Biochemist: The target is an N-acetyltransferase from Shewanella, possibly just one domain of it: MSSIQTQSKPYLFITINDDQVDFTSTFVPDNLRGQGFAEKLVRYGLSWAKAANLEVKASCWYVQKFL

The starting binder is a nanobody, numbered sequentially along its chain: EVQLQASGGGLVQAGGSLRLSCAASGRLSLGVVSAWFRQAPGKEREFVTAINYILGSTSYTDSVKGRFTISRDNAKNTVYLEMNSLKPEDTAVYYCATTNLLGDGDYGGEDLYFYWGQGTQVTVSS

Predicted structure:
Amino acid sequence: MSSIQTQSKPYLFITINDDQVDFTSTFVPDNLRGQGFAEKLVRYGLSWAKAANLEVKASCWYVQKFL
Amino acid sequence: EVQLQASGGGLVQAGGSLRLSCAASGRLSLGVVSAWFRQAPGKEREFVTAINYILGSTSYTDSVKGRFTISRDNAKNTVYLEMNSLKPEDTAVYYCATTNLLGDGDYGGEDLYFYWGQGTQVTVSS
């Protein structure tokens, strides 16, 4: 695993402060696009943030769709 | 702007224990995953352990399982490595690293980590 572009699984870029989380970008390997993997990861991250009582911010346009 | 300060290394006899600390300075948190890597002289740097703050999961390379424990104190912006039953083979410079990438994949790759500490030396004598 030498770079994020060659990862075999999706990643969600998150910035966390004490009471705020910002979902800043989403990475999906080319061979996995269109299969709902990014959606599952975003929904997991948002569910976690809600359970932790964090203020959610979505700089990533993709994540904004779920708010 | 994130700077990581690793400390707590030293010289210890085989069978002994050490606790390493890695404190993040500045405004930013330790990210979503914190990890320890180590590099012995003449060897490539290798993954030791990681803790995923969001998933609540930990992982360890096989050679340290049962002996090392990673933990994280978010209030202090510090990650720890408790090392027990130390062996001469654990002699290395230990580096802490953090990333803001959330995924359910393997965090053993060095290129996943955005911020690195300068390292702390651990020397285990026989």

Where does it sit?

Structural biologist: Along the target's strand from Tyr11 to Ile16, and against a helix carrying Tyr44 and Trp48. All structures and outcomes here are model predictions, not measurements. Each step alters the parent, the best nanobody so far.

Biochemist: The first swap is G109T, in CDR3, where Gly109 has no steady target contact. Is the variant a stronger binder?

Structural biologist: No, it is predicted to be about equivalent, so the parent stays. Threonine finds no steady partner either, and the nanobody's Ser29 loses its hydrogen bond to target Ile16.

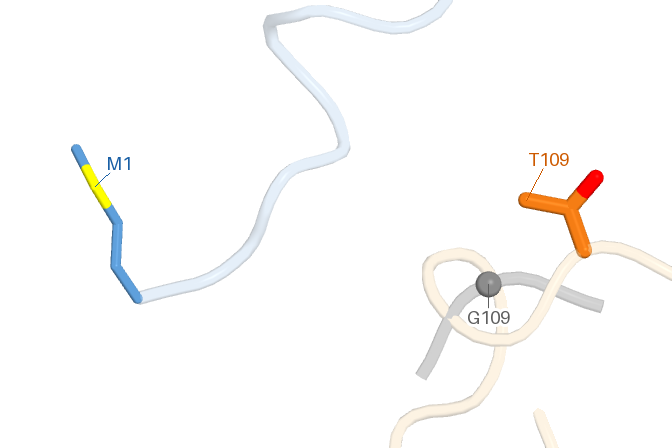
G109T near target Met1, with the old side chain gray, the new one orange and the target blue. Dashes in these pictures mark polar contacts in a single prediction; the text goes by what most predictions agree on, which may be fewer bonds.

Biochemist: In CDR3, Leu102 pairs backbones with target Leu12 and packs against Leu12 and Ile14. Should L102F be considered a gain of binding?

Structural biologist: Yes, a large predicted gain, and it becomes the parent. Phe102 keeps those contacts and also reaches target Leu41 and Tyr44. The larger ring probably fills hydrophobic space between strand and helix.

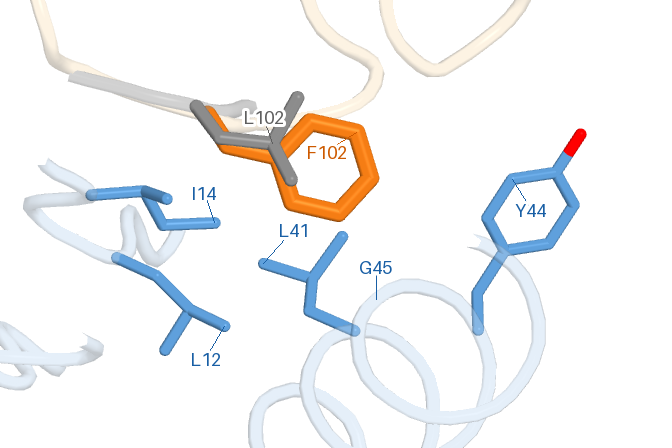
L102F with target Leu12, Ile14, Leu41 and Tyr44.

Biochemist: Ser29 in CDR1 hydrogen-bonds to the backbone of target Ile16, and Asp106 in CDR3 grazes target Tyr11. Tighter or looser after S29A with D106G?

Structural biologist: Much looser, by prediction, with no reliable docking. Alanine lacks serine's hydroxyl and glycine adds flexibility, but this step cannot separate their effects.

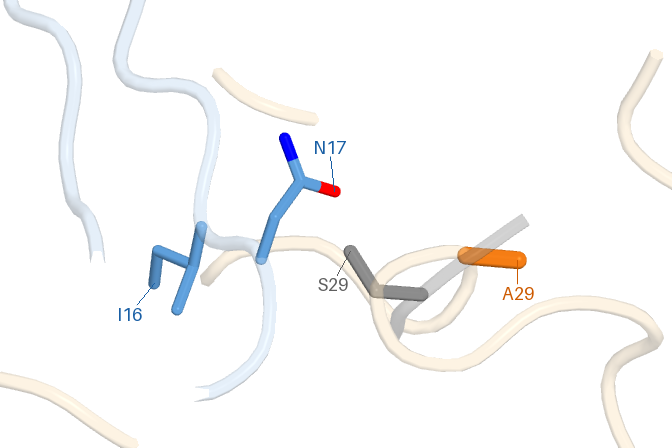
S29A overlaid on the parent's pose, with target Ile16 and Asn17.

Biochemist: Ile54 in CDR2 rests on target Tyr44 and Trp48. Asn100 in CDR3 touches target Phe13 and hydrogen-bonds to the Ile14 backbone. What do I54T and N100Q do to engagement?

Structural biologist: They probably weaken it greatly, and the modelled placement becomes uncertain. Threonine brings polarity to an aromatic patch, while glutamine may overshoot the backbone. Either could be responsible.

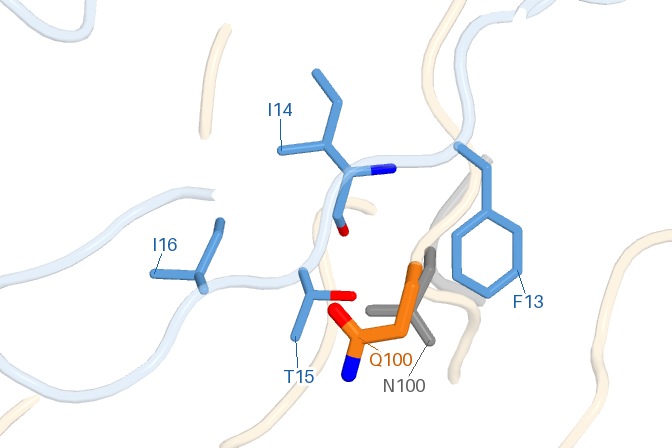
N100Q overlaid on the parent's pose, with target Phe13 through Ile16.

Biochemist: Is the binder improved by D106G alone, given Asp106's light touch on target Tyr11?

Structural biologist: It appears not; predicted binding worsens sharply. So faint a contact doesn't explain that, though glycine may unsettle CDR3. This swap could account for the earlier loss with S29A.

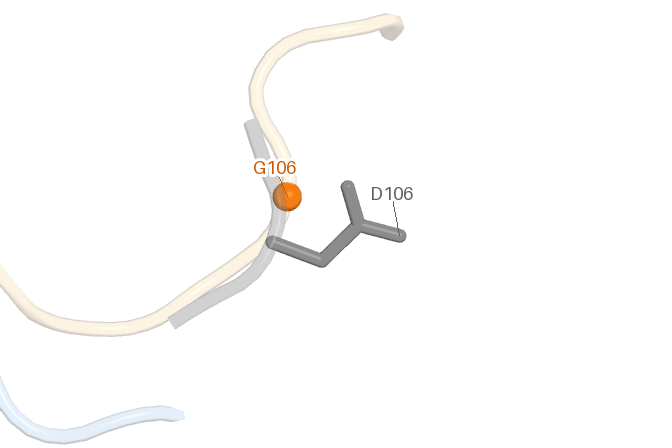
D106G, with no target residue close enough to draw.

Biochemist: Leu101 in CDR3 sits against target Ile4, Tyr11 and Phe13. Is L101W stronger than the parent?

Structural biologist: No, it is predicted to be far weaker, with no dependable pose. Tryptophan is probably too bulky for a space that suits leucine.

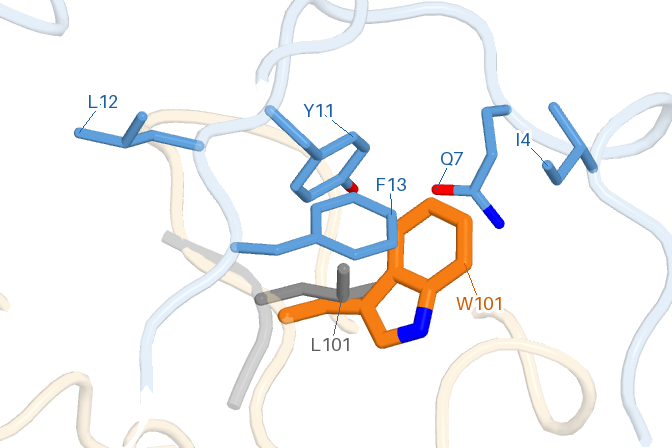
L101W with target Ile4, Tyr11 and Phe13.

Biochemist: Tyr53 in CDR2 contacts target Ile16 and Trp48, and Phe102 bridges the target's strand and helix. Do Y53F and F102V together gain binding?

Structural biologist: No, they lose heavily in the prediction. Valine probably cannot reach the helix, but the missing tyrosine hydroxyl may also matter.

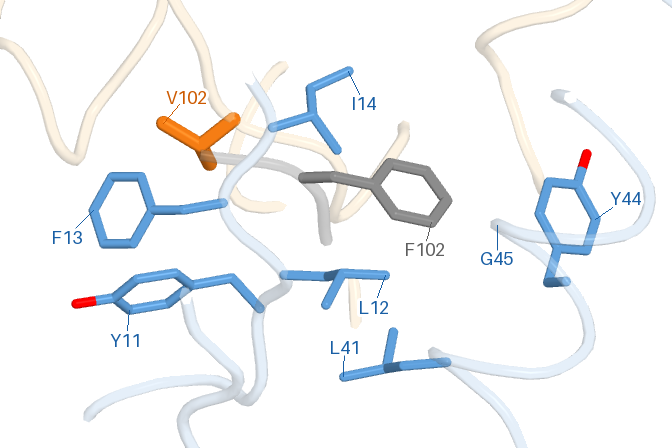
F102V with target Leu12, Ile14, Leu41 and Tyr44.

Biochemist: Leu112 in CDR3 leans on target Gln7 and Tyr11. Tighter or looser after L112R?

Structural biologist: Far looser in the model, which cannot place the nanobody with confidence. A long, charged side chain may fit poorly where compact leucine covered the tyrosine.

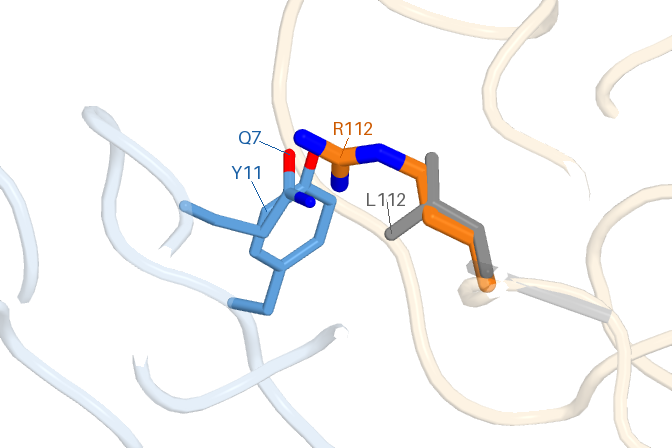
L112R overlaid on the parent's pose, with target Gln7 and Tyr11.

Biochemist: Leu101 and Phe114, both in CDR3, share target Phe13. Predict the consequence of L101W with F114V.

Structural biologist: Probably much weaker engagement. Valine gives up an aromatic ring, but L101W alone already has a large predicted cost, so this says little about Phe114.

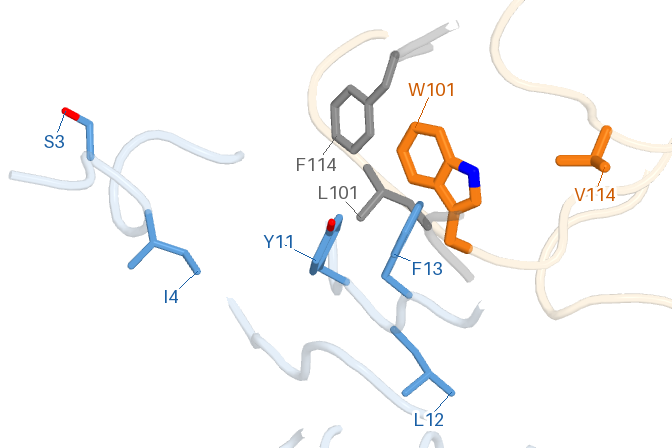
L101W and F114V with target Ile4, Tyr11 and Phe13.

Biochemist: Ile54 lies on the target helix, and Asp104 in CDR3 brushes target Lys9 and Leu41. Do I54V and D104Y improve the binder?

Structural biologist: It appears not; computed binding falls steeply and no clear pose emerges. Valine may cover the helix less well, or tyrosine may crowd it.

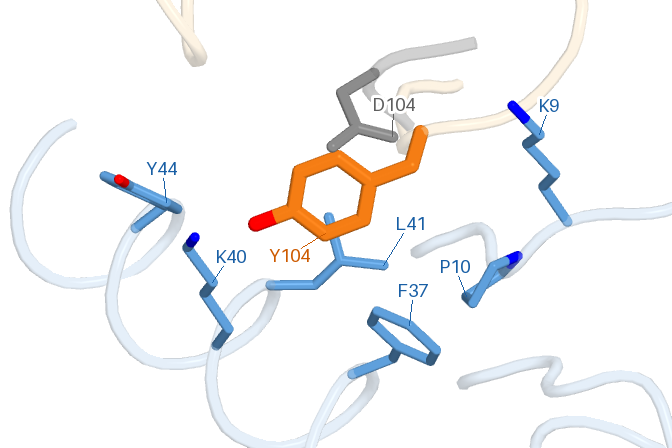
D104Y with target Lys9, Lys40, Leu41 and Tyr44.

Biochemist: I54L and L112W alter the contacts with target Tyr44 and Trp48, and with Gln7 and Tyr11, respectively. Is that variant stronger?

Structural biologist: No, far weaker by prediction. Both positions stay hydrophobic, so shape may be the problem, though neither swap is isolated.

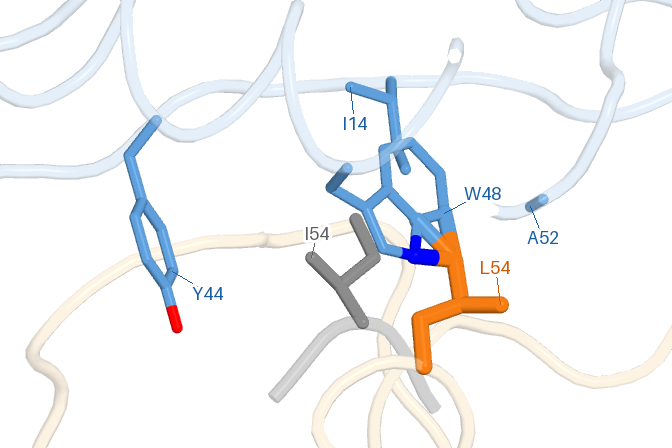
I54L with target Ile14, Tyr44 and Trp48.

Biochemist: Asp111 in CDR3 only skims target Ser3. Does D111G count as a gain?

Structural biologist: No, it is roughly neutral in the model, and the parent stands. Gly111 lightly touches target Ser2 and Gln7, suggesting that this edge contributes little.

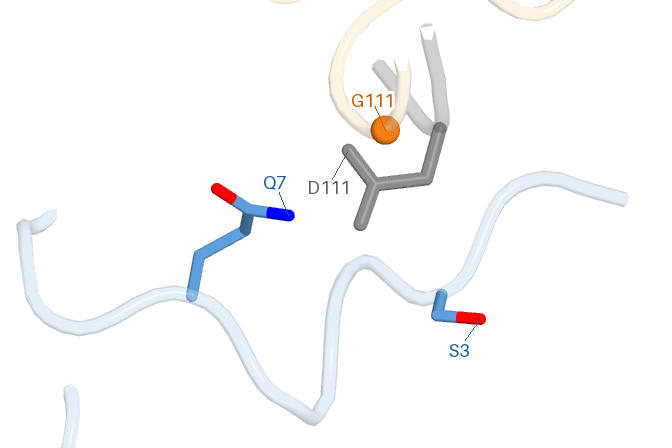
D111G with target Ser3 and Gln7.

Biochemist: Phe102 nestles among target Leu12, Ile14, Leu41 and Tyr44, while Asp111 is at the rim. Tighter or looser after F102W with D111N?

Structural biologist: Much looser, as predicted, without a trustworthy pose. Since position 111 tolerates glycine, an oversized tryptophan is the likelier cause, though that is an inference.

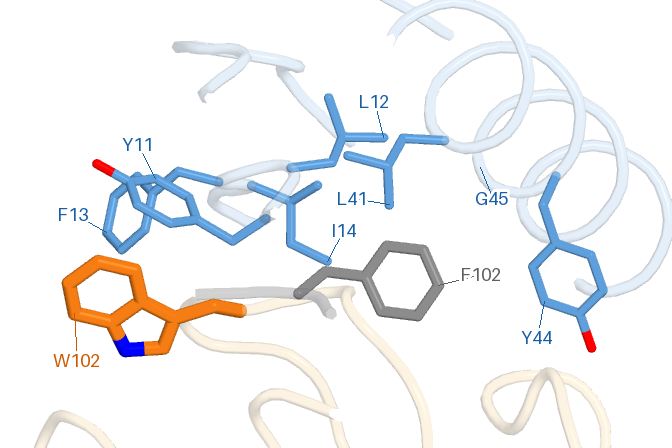
F102W with target Leu12, Ile14, Leu41 and Tyr44.

Biochemist: In CDR3, Gly103 grazes target Pro10, Tyr11 and Leu41, and Asp104 grazes Lys9 and Leu41. What follows from G103L with D104L?

Structural biologist: Probably stronger engagement, and this becomes the parent. Leu103 packs against target Lys9 and Tyr11, and Leu104 against Lys40, Leu41 and Tyr44. Contacts shift elsewhere, including Ile54 leaving target Tyr44. The leucines plausibly bury nonpolar surface, lysine stems included, but the credit belongs to the pair.

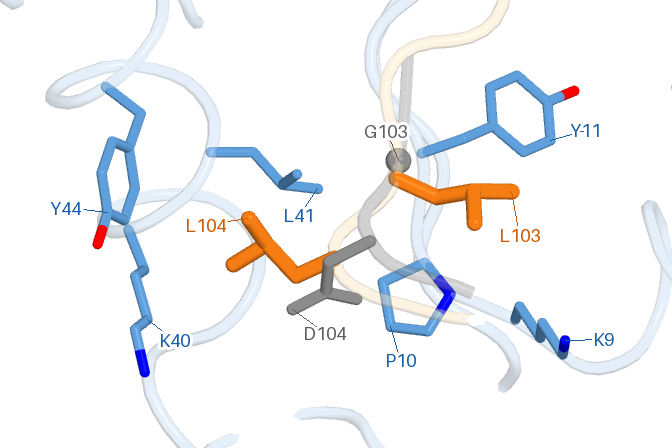
G103L and D104L with target Lys9, Tyr11, Lys40, Leu41 and Tyr44.

Biochemist: Asn100 hydrogen-bonds to the backbone of target Ile14, and Phe102 spans strand and helix. Is the binder improved by N100F with F102G?

Structural biologist: It appears not; predicted binding is far worse. The pair removes both a polar side chain beside the strand and the ring reaching the helix, and either loss might suffice.

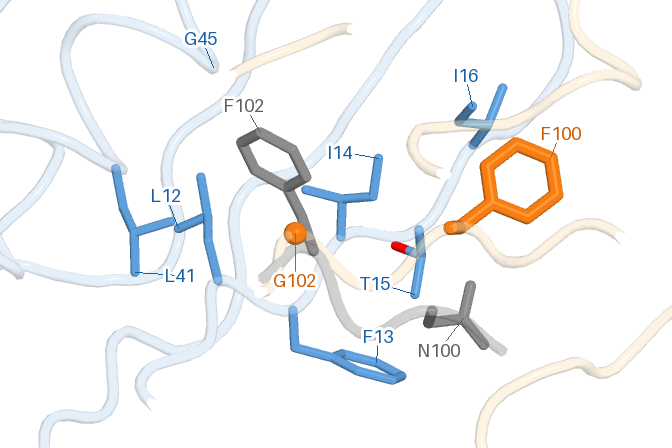
N100F and F102G with target Leu12, Phe13, Ile14 and Leu41.

Biochemist: Neither Leu30 in CDR1 nor Gly105 in CDR3 holds a steady target contact. Is the variant with L30R and G105E stronger?

Structural biologist: Yes, it is predicted to be stronger, and both swaps are kept. Arg30 lies against target Ile16 and hydrogen-bonds to the Asp18 backbone, probably helped by its length. Glu105 finds no steady partner, but neighbouring Asp106 gains a salt bridge with target Lys9, so an indirect contribution is possible. Ile54 regains target Tyr44, while Tyr53 leaves Trp48 and Phe102 leaves Ile14.

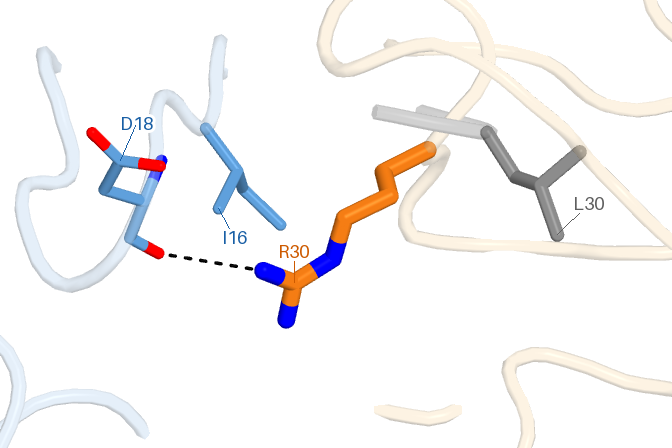
L30R with target Ile16 and Asp18.

Biochemist: Which design is best overall?

Structural biologist: The one carrying L30R, L102F, G103L, D104L and G105E, predicted to bind far better than the start, with a confidently modelled interface: EVQLQASGGGLVQAGGSLRLSCAASGRLSRGVVSAWFRQAPGKEREFVTAINYILGSTSYTDSVKGRFTISRDNAKNTVYLEMNSLKPEDTAVYYCATTNLFLLEDYGGEDLYFYWGQGTQVTVSS

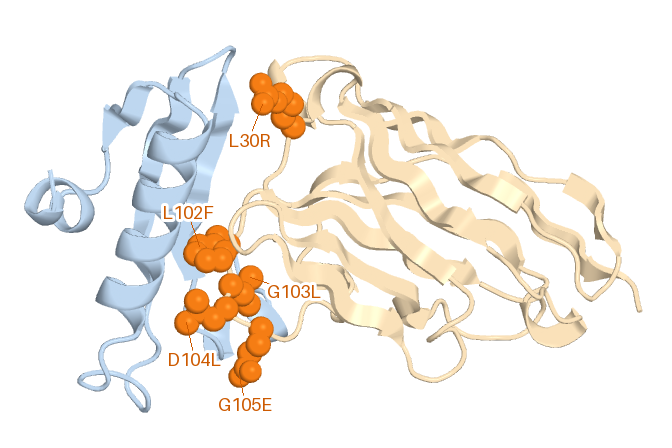
The final complex, with the target pale blue, the nanobody pale orange and changed side chains as orange spheres.

Biochemist: So what does this target want from a binder?

Structural biologist: The predictions favor a CDR3 that pairs backbones with the target strand through Asn100 and Phe102 and surrounds it with well-fitted hydrophobic side chains. Phenylalanine at 102 is the clearest single gain. Leucine suits 101 and 112, and the leucines at 103 and 104 help as a pair. Ile54 and Leu55 cover the target's helix aromatics, and Phe114 meets target Phe13.

At the edges, the model favors complementary charges: Asp106 by target Lys9, and Arg27 and Arg30 near target Asp18. Positions 109 and 111 tolerate some change.

Avoid tryptophan at 101, glycine at 106 and arginine at 112, each predicted to be very costly alone. Be wary of changing Ile54, Asn100 or Phe102 too, although the evidence against replacing them comes only from paired swaps.